Scientist: The target is ADP-ribosylation factor-like protein 3, a small GTPase, with this sequence: MGLLSILRKLKSAPDQEVRILLLGLDNAGKTTLLKQLASEDISHITPTQGFNIKSVQSQGFKLNVWDIGGQRKIRPYWRNYFENTDVLIYVIDSADRKRFEETGQELAELLDEEKLSGVPVLIFANKQDLLTAAPASEIAEGLNLHTIRDRVWQIQSCSALTSEGVQDGMNWVCKNVNAKKK

The starting design is a 66-residue minibinder: GPSLESFDPNDPEFRRLLREFYEAMLRGDKERMLRILAQVSPAQAIYIILMSIFLEEDRQRRERQQ

Structure prediction before any mutation:
Amino acid sequence: MGLLSILRKLKSAPDQEVRILLLGLDNAGKTTLLKQLASEDISHITPTQGFNIKSVQSQGFKLNVWDIGGQRKIRPYWRNYFENTDVLIYVIDSADRKRFEETGQELAELLDEEKLSGVPVLIFANKQDLLTAAPASEIAEGLNLHTIRDRVWQIQSCSALTSEGVQDGMNWVCKNVNAKKK
Amino acid sequence: GPSLESFDPNDPEFRRLLREFYEAMLRGDKERMLRILAQVSPAQAIYIILMSIFLEEDRQRRERQQ
């Protein structure tokens, strides 16, 4: 057994894959990214179901990405993609106040899903650089996030334009990837 | 169970890879995107993907609001 064989065994250490579910209402950036990454890695387009779920997989992780809003008719087909999820990331546009009730309902239904039972959830309150953005505390109150008792959860203010908060959210994910309650 | 290692997103090399990934996404350079994801840790890859998604959504939304 040569040195390269030993190094390859070390790289395939236990816990081969962190499974992350990235959801939120419509997000054109997800569509653009996933069109470019449809590749030899796992990418799923299900034309007969009328919805698009994309998977990005690389060494050590799998990320399942899709938009929730406007696809309620096909929600039963989502369950197979929920299985073995380690962390749920849910993204909210903090400035799109007219959709807060809709996104709160979608999130509440996700947290009731049996396949996501006990899965840690990070809520990104994105676009905090906008003057009209609701503070994370207002979003948490309006969506009743403080009533969540069956899992660890966090809301994280962020802005991709300033890069603020995204690292803090990822640090939370790294610390909580094994915090799934059963 | 699974684990993710945290990282410093202010590391100059990482910041260069993040910028390069986003630019590759905008021009449709799939090969470069995949090579970048293969060079980084799982936590770094997820961060790059999240940032690229958020930035692209903001870009497209701003264009529609003009």

How does it sit?

Colleague: Its third helix lies along a largely hydrophobic surface. Binder Ile46, Ile49, Leu50 and Phe54 meet target residues including Ile20, Leu22, Phe61 and Phe124, while the helix's polar end approaches target Lys127. The first two helices cover target Leu33, Gln36 and Leu37, and the N-terminal loop reaches target Val18, Gln167 and Cys174. Structures and outcomes here are computed, not measured, with binding changes reflecting how a prediction rates each interface.

Scientist: Each candidate is made from, and compared with, the best design so far. What does P9Q do in the N-terminal loop?

Colleague: Predicted affinity is higher, so the replacement stays. Proline only rested against target Gln167, whereas glutamine adds a hydrogen bond through its own backbone. Removing proline frees a backbone NH, which may explain the gain.

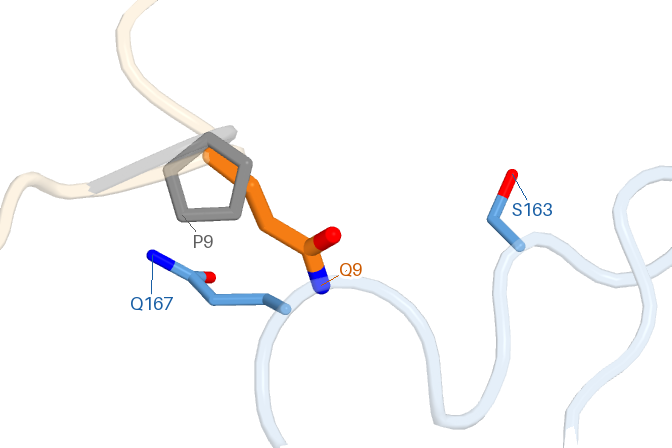
P9Q near target Ser163 and Gln167, with the old side chain gray, the new one orange and target residues blue. In every panel, a dashed line is a polar contact in that particular model; the description keeps to bonds found in a majority of the models.

Scientist: What about L37I with A38F, in the second helix?

Colleague: That pair is predicted to impair binding and is dropped. Binder position 37 only grazes the target with either side chain. Phe38 settles against target Ser58, which alanine hardly reached. A small polar residue may offer a ring little, but either replacement could be responsible.

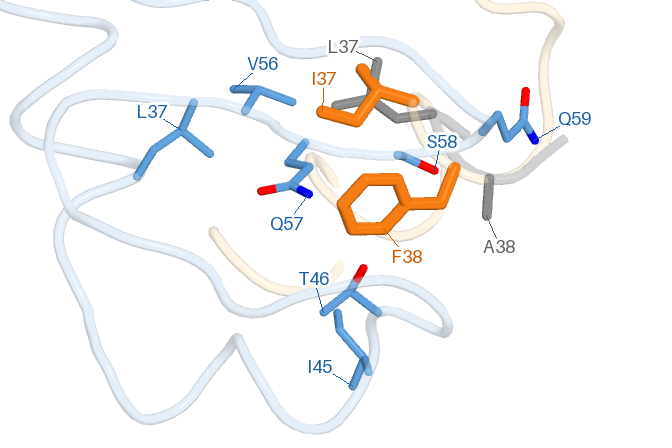
A38F and L37I near target Leu37, Val56 and Ser58.

Scientist: And S3T, S6E, K30Q and F54L together?

Colleague: This candidate is predicted to bind more tightly, and all four carry forward. In the binder's loop, Thr3 remains peripheral, while Glu6 reaches further than serine to lie against target Asn171 and Cys174. In the second helix, Gln30 hydrogen-bonds to the backbone of target Gln36 and Leu37, where lysine simply touched Gln36. In the third, Leu54 keeps target Ala160 but gives up the ring's contacts with Val91, Phe124, Asn126 and Val166. The ring is evidently dispensable here, though no single replacement can take the credit.

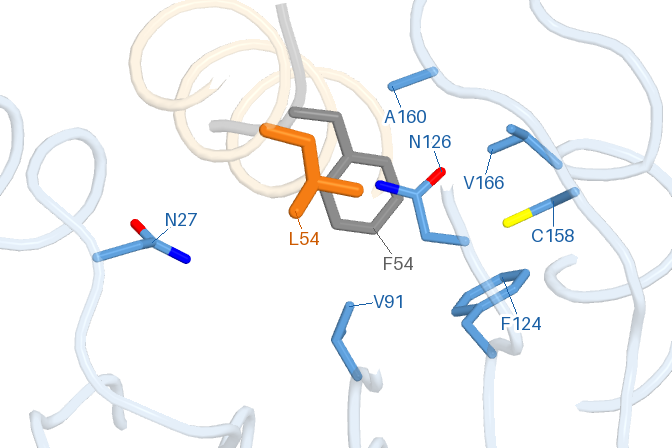
F54L among target Val91, Phe124, Asn126, Ala160 and Val166.

Scientist: How do A43L and I46L fare in the third helix?

Colleague: Predicted affinity is much lower. Binder Leu43, like alanine, only skims target Met170 and Cys174, and Leu46 keeps isoleucine's partners, target Ile20, Phe61 and Met170. However, binder Pro2 loses its hydrogen bond to target Asn178, and binder Leu4 leaves target Val18. The altered helix surface may displace the loop.

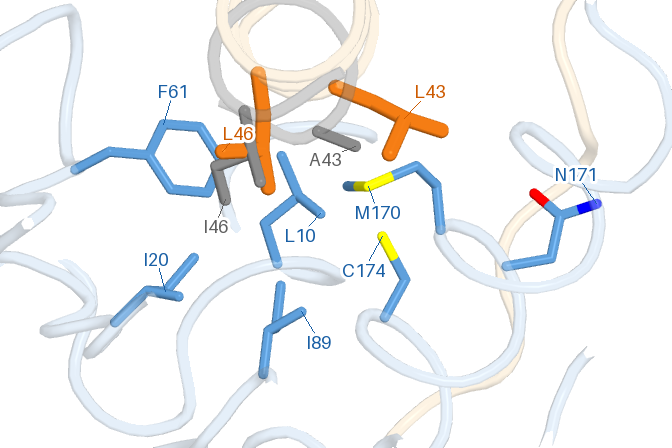
A43L and I46L near target Ile20, Phe61, Met170 and Cys174.

Scientist: What happens with L4A in the loop and M51Q in the third helix?

Colleague: They are predicted to destabilize the complex severely, leaving no reliable pose. Binder Leu4 had covered target Val18 and Cys174, and binder Met51 lay across target Ala160, Ser163 and Val166. Shortening one and making the other polar plausibly weakens both patches.

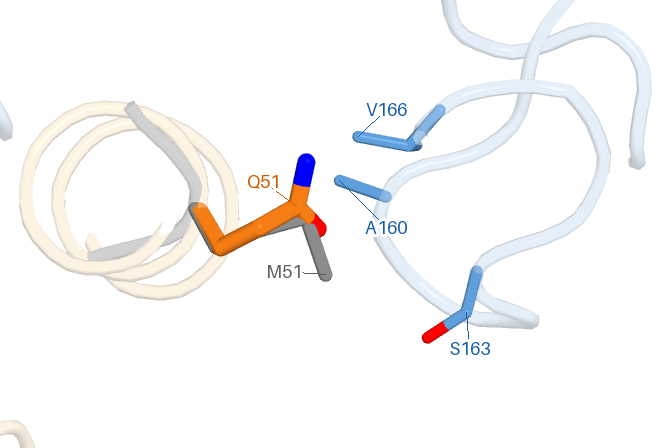
M51Q laid onto the earlier design's pose, beside target Ala160, Ser163 and Val166.

Scientist: And P42E with L55M, both in the third helix?

Colleague: The candidate is predicted to bind far more weakly, and its placement is uncertain. Binder Pro42 had sat against target Gly60 and Phe61, and binder Leu55 against target Ala160. A charge beside that aromatic ring could be costly, but the methionine's effect cannot be separated out.

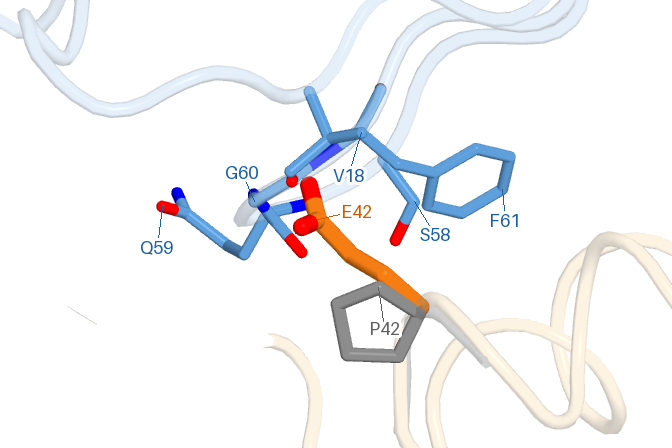
P42E laid onto the earlier design's pose, near target Gly60 and Phe61.

Scientist: What comes of Q9A in the loop with L50I in the third helix?

Colleague: Predicted affinity is about the same, so neither is adopted. Binder Ala9 loses glutamine's side-chain hydrogen bonds to the backbone of target Ser163 and Gln167, but retains its own backbone bond to Gln167. That fits the idea that removing proline is what matters. Binder Ile50 only brushes target Leu22 and loses Phe124, both of which leucine contacted, so some looseness seems tolerable.

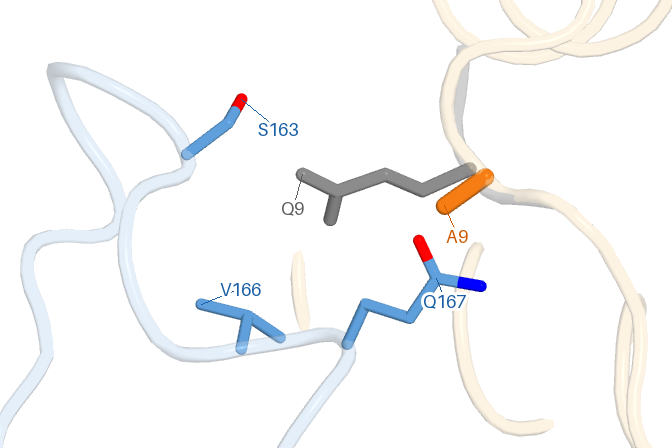
Q9A beside target Ser163, Val166 and Gln167.

Scientist: How about P2I in the loop, with I53W, L55A and R61T in the third helix?

Colleague: Together they are predicted to impair binding greatly. Binder Ile2 keeps target Val18 but loses proline's backbone bond to Asn178. Trp53 reaches target Leu22 and Val91, abandoning isoleucine's contacts with Gly29 and Lys30, and Ala55 nearly loses target Ala160. Thr61 trades a like-charge encounter with target Lys127 for a hydrogen bond. That looks helpful, but perhaps the bulky tryptophan or the lost packing outweighs it.

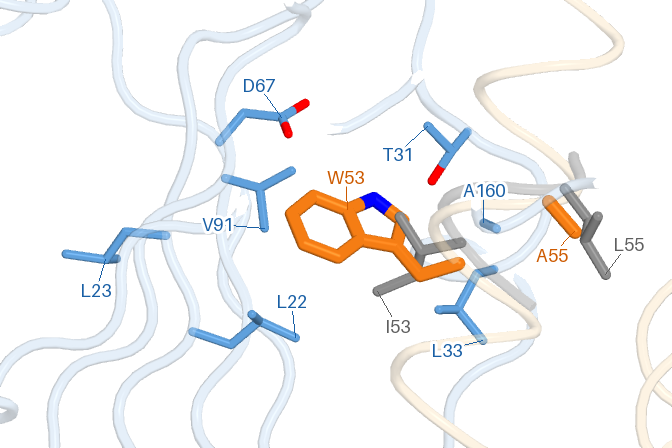
I53W and L55A with target Leu22, Leu33, Val91 and Ala160.

Scientist: And I53A with E57I, along that same helix?

Colleague: Predicted affinity is far lower, with no trustworthy arrangement of the chains. Binder Ile53 had fitted against target Gly29, Lys30 and Leu33, and binder Glu57 formed a salt bridge with target Lys127. Alanine probably leaves a gap, while isoleucine brings a hydrophobic group into charged surroundings.

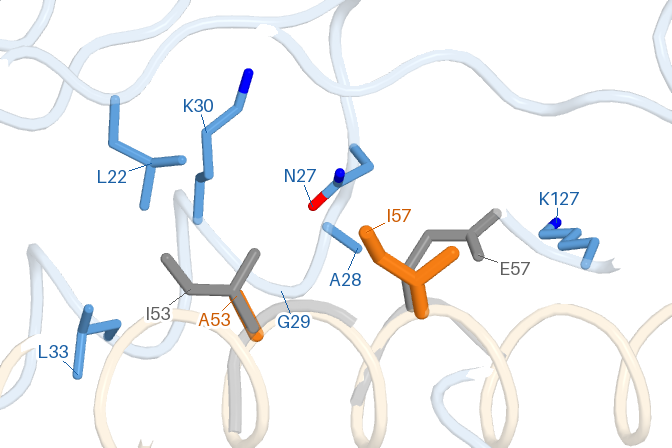
I53A and E57I laid onto the earlier design's pose, near target Gly29, Lys30, Leu33 and Lys127.

Scientist: What does G1Q at the N-terminus do with L50F?

Colleague: The pair is predicted to destabilize the complex sharply, and no convincing pose emerges. Binder Gly1 scarcely met the target, whereas binder Leu50 nestled against target Leu22 and Phe124. I suspect a site that accepts leucine or isoleucine lacks room for a ring, though the replacement is not isolated.

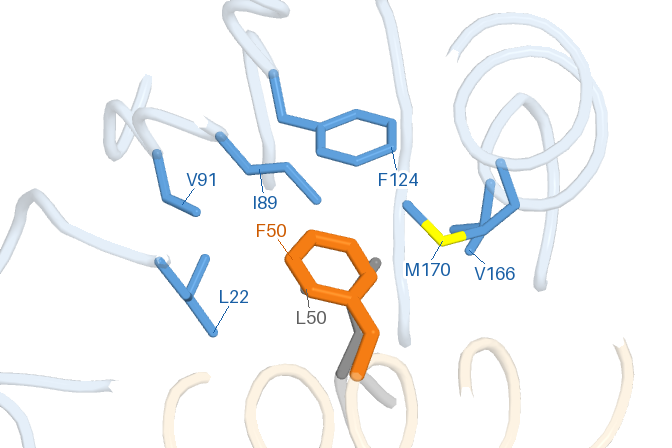
L50F among target Leu22, Val91, Phe124 and Met170.

Scientist: What about P2M in the loop and R61Y late in the third helix?

Colleague: That candidate is predicted to bind more weakly. Binder Met2 preserves proline's contact with target Val18 and the backbone bond to Asn178, and adds Glu17. Binder Tyr61 removes the positive charge near target Lys127 but makes little contact. These contacts do not explain the decline.

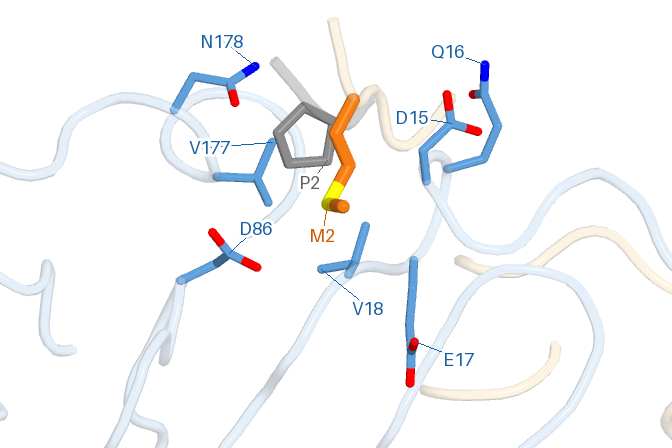
P2M near target Glu17, Val18 and Asn178.

Scientist: And L4F alone, in the loop?

Colleague: It is predicted to impair binding severely. Phenylalanine keeps leucine's partners, target Val18 and Cys174, adds Ile20 and Val177, and bonds through its backbone to Asn178. Meanwhile, binder Pro2 loses its hold on both Val18 and Asn178. The larger side chain seems to gain contacts by shifting the loop at its neighbor's expense.

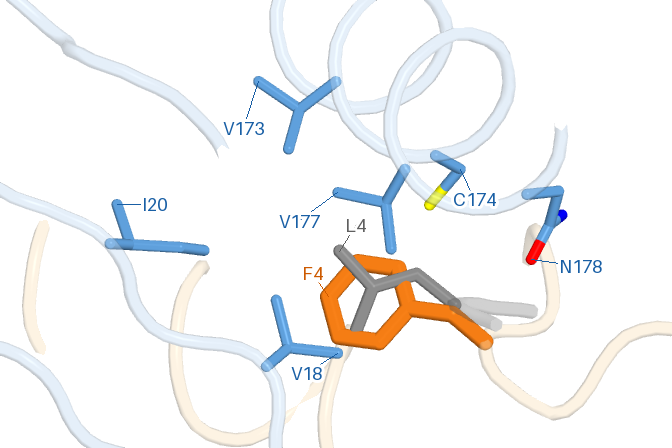
L4F among target Val18, Ile20, Cys174, Val177 and Asn178.

Scientist: How do I46V and R61W compare, in the third helix?

Colleague: Predicted binding is essentially unchanged, and the best design so far stands. Binder Val46 still meets target Ile20, Phe61 and Met170, suggesting that a smaller beta-branched side chain can do isoleucine's job. Binder Trp61 removes arginine's charge but only skirts target Lys127 and Leu130.

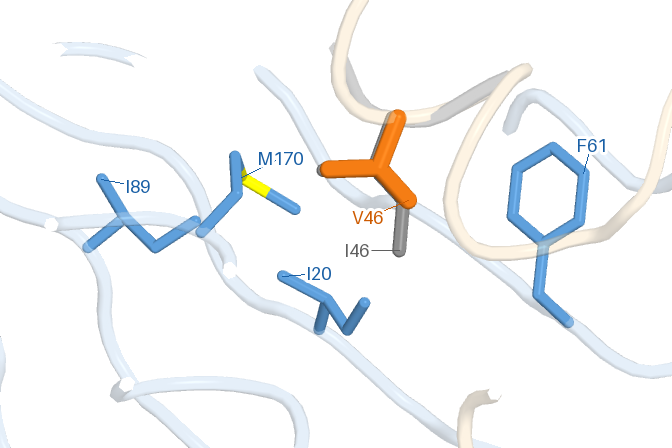
I46V beside target Ile20, Phe61 and Met170.

Scientist: What of D8G in the loop, with I46L, I53A and L54I in the third helix?

Colleague: Predicted affinity is much lower, and the pose is unresolved. Binder Asp8 was marginal, but Ile46, Ile53 and Leu54 supported the helix against target Phe61, Leu33 and Ala160, respectively. I46L and I53A have each appeared in another weakened candidate, which makes them suspects without establishing blame.

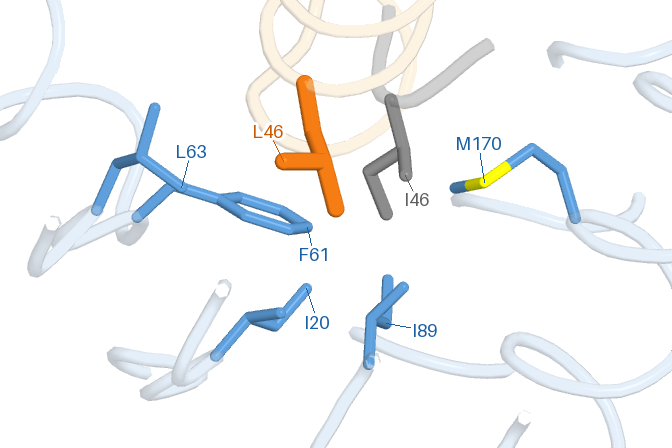
I46L near target Ile20, Phe61, Leu63 and Met170.

Scientist: And A43I with D58A, also in the third helix?

Colleague: They are predicted to stabilize the complex, and both are kept. Binder Ile43 packs against target Met170, Val173 and Cys174, a patch alanine hardly reached, although binder Ile46 loses Met170. Position 58 only brushes target Leu161 before and after. Filling the hydrophobic patch is a plausible cause, but removing the charge may contribute. Leucine at 43, paired with I46L, never packed this way, so shape may matter as well as size.

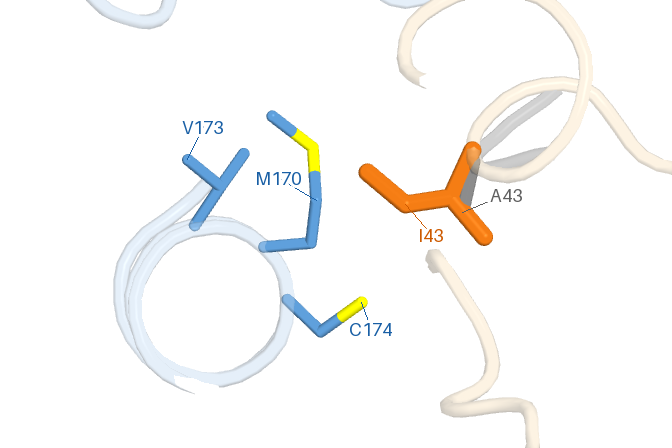
A43I beside target Met170, Val173 and Cys174.

Scientist: What follows from E6D in the loop and E57D in the third helix?

Colleague: The candidate is predicted to bind much more weakly. Binder Asp6 largely falls short of target Asn171 and Cys174, which glutamate reached, and binder Ile43 loses target Val173. Glu57 had come to sit near the like charge of target Asp26, while Asp57 forms a salt bridge with target Lys127. That attractive pairing apparently cannot offset the looser packing elsewhere.

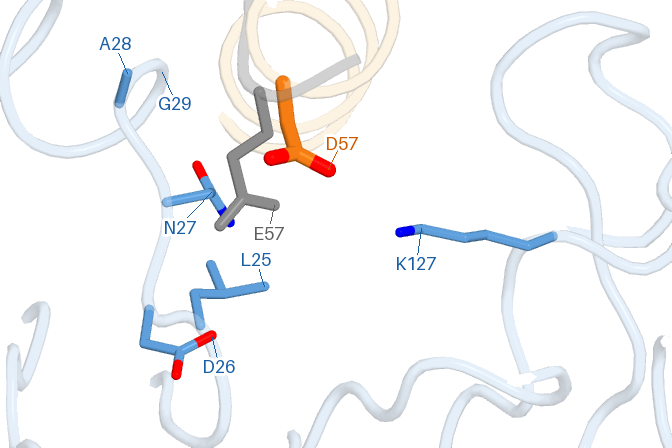
E57D near target Asp26, Asn27 and Lys127.

Scientist: And D8E in the loop with I49E in the third helix?

Colleague: They are predicted to destabilize the complex drastically, with no dependable pose. Binder Asp8 hardly touched target Gln167, but binder Ile49 was surrounded by target Leu33, Val56, Phe61 and Leu63. Burying a carboxylate there would cost its hydration without offering a partner, making I49E the likelier cause.

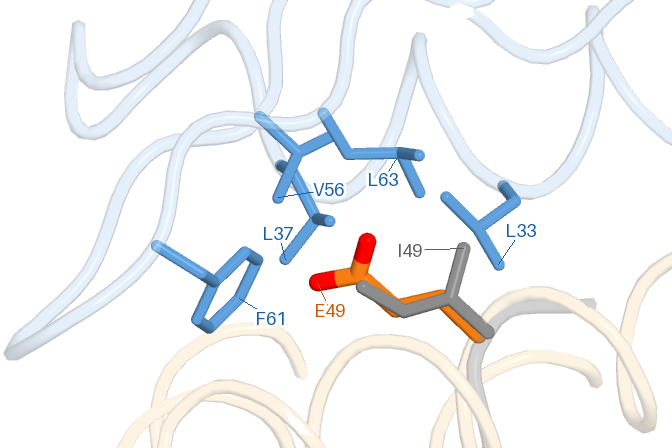
I49E laid onto the earlier design's pose, among target Leu33, Val56, Phe61 and Leu63.

Scientist: What does M51L do alone, in the third helix?

Colleague: Predicted affinity is far lower. Leucine keeps target Ala160 but loses methionine's contacts with Ser163 and Val166, and binder Gln9 loses its bonds to the backbone of target Ser163 and Gln167. The site seems to favor a long, flexible, nonpolar side chain, consistent with the earlier decline involving glutamine.

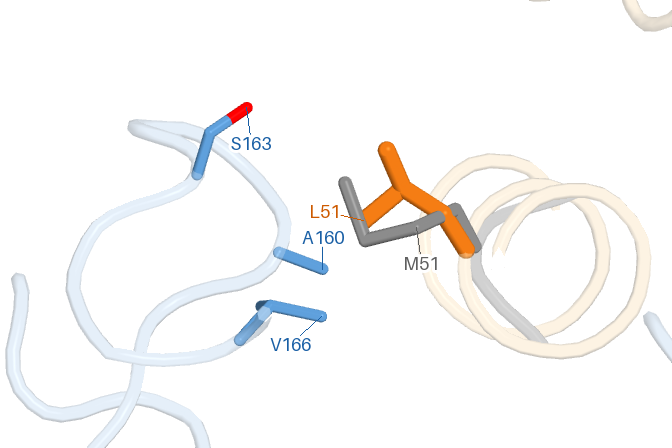
M51L beside target Ala160, Ser163 and Val166.

Scientist: Which design is best overall?

Colleague: The one carrying S3T, S6E, P9Q, K30Q, A43I, F54L and D58A. It has a confidently modelled interface and is predicted to bind far more tightly than the start. Its sequence is: GPTLEEFDQNDPEFRRLLREFYEAMLRGDQERMLRILAQVSPIQAIYIILMSILLEEARQRRERQQ

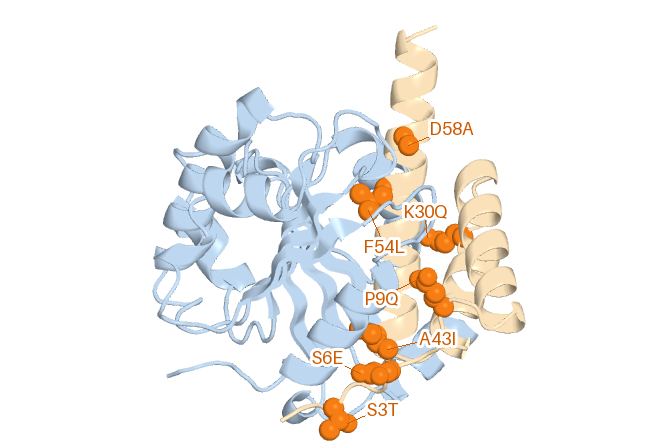
The final complex, with the target pale blue, the binder pale orange and side chains that differ from the start as orange spheres.

Scientist: So what does this target want from a binder?

Colleague: The predictions favor a helix with closely fitted, mostly aliphatic side chains. On the binder, that means isoleucine at 43 against target Met170, Val173 and Cys174, isoleucine or valine at 46, and isoleucine at 49 near target Phe61. Leucine or isoleucine suits 50, methionine 51 and isoleucine 53, while leucine suffices at 54. In the binder's loop, they favor Pro2 and Leu4 against target Val18, glutamate's reach at 6, and a non-proline residue at 9 that can hydrogen-bond to target Gln167.

The clearest things to avoid are phenylalanine at 4 and leucine at 51, each tested alone. Combined replacements also caution against charge at 42 or 49, leucine at 46, a ring at 50, and much larger or smaller side chains at 53. Added contacts and salt bridges do not ensure higher predicted affinity, especially when neighboring packing is lost.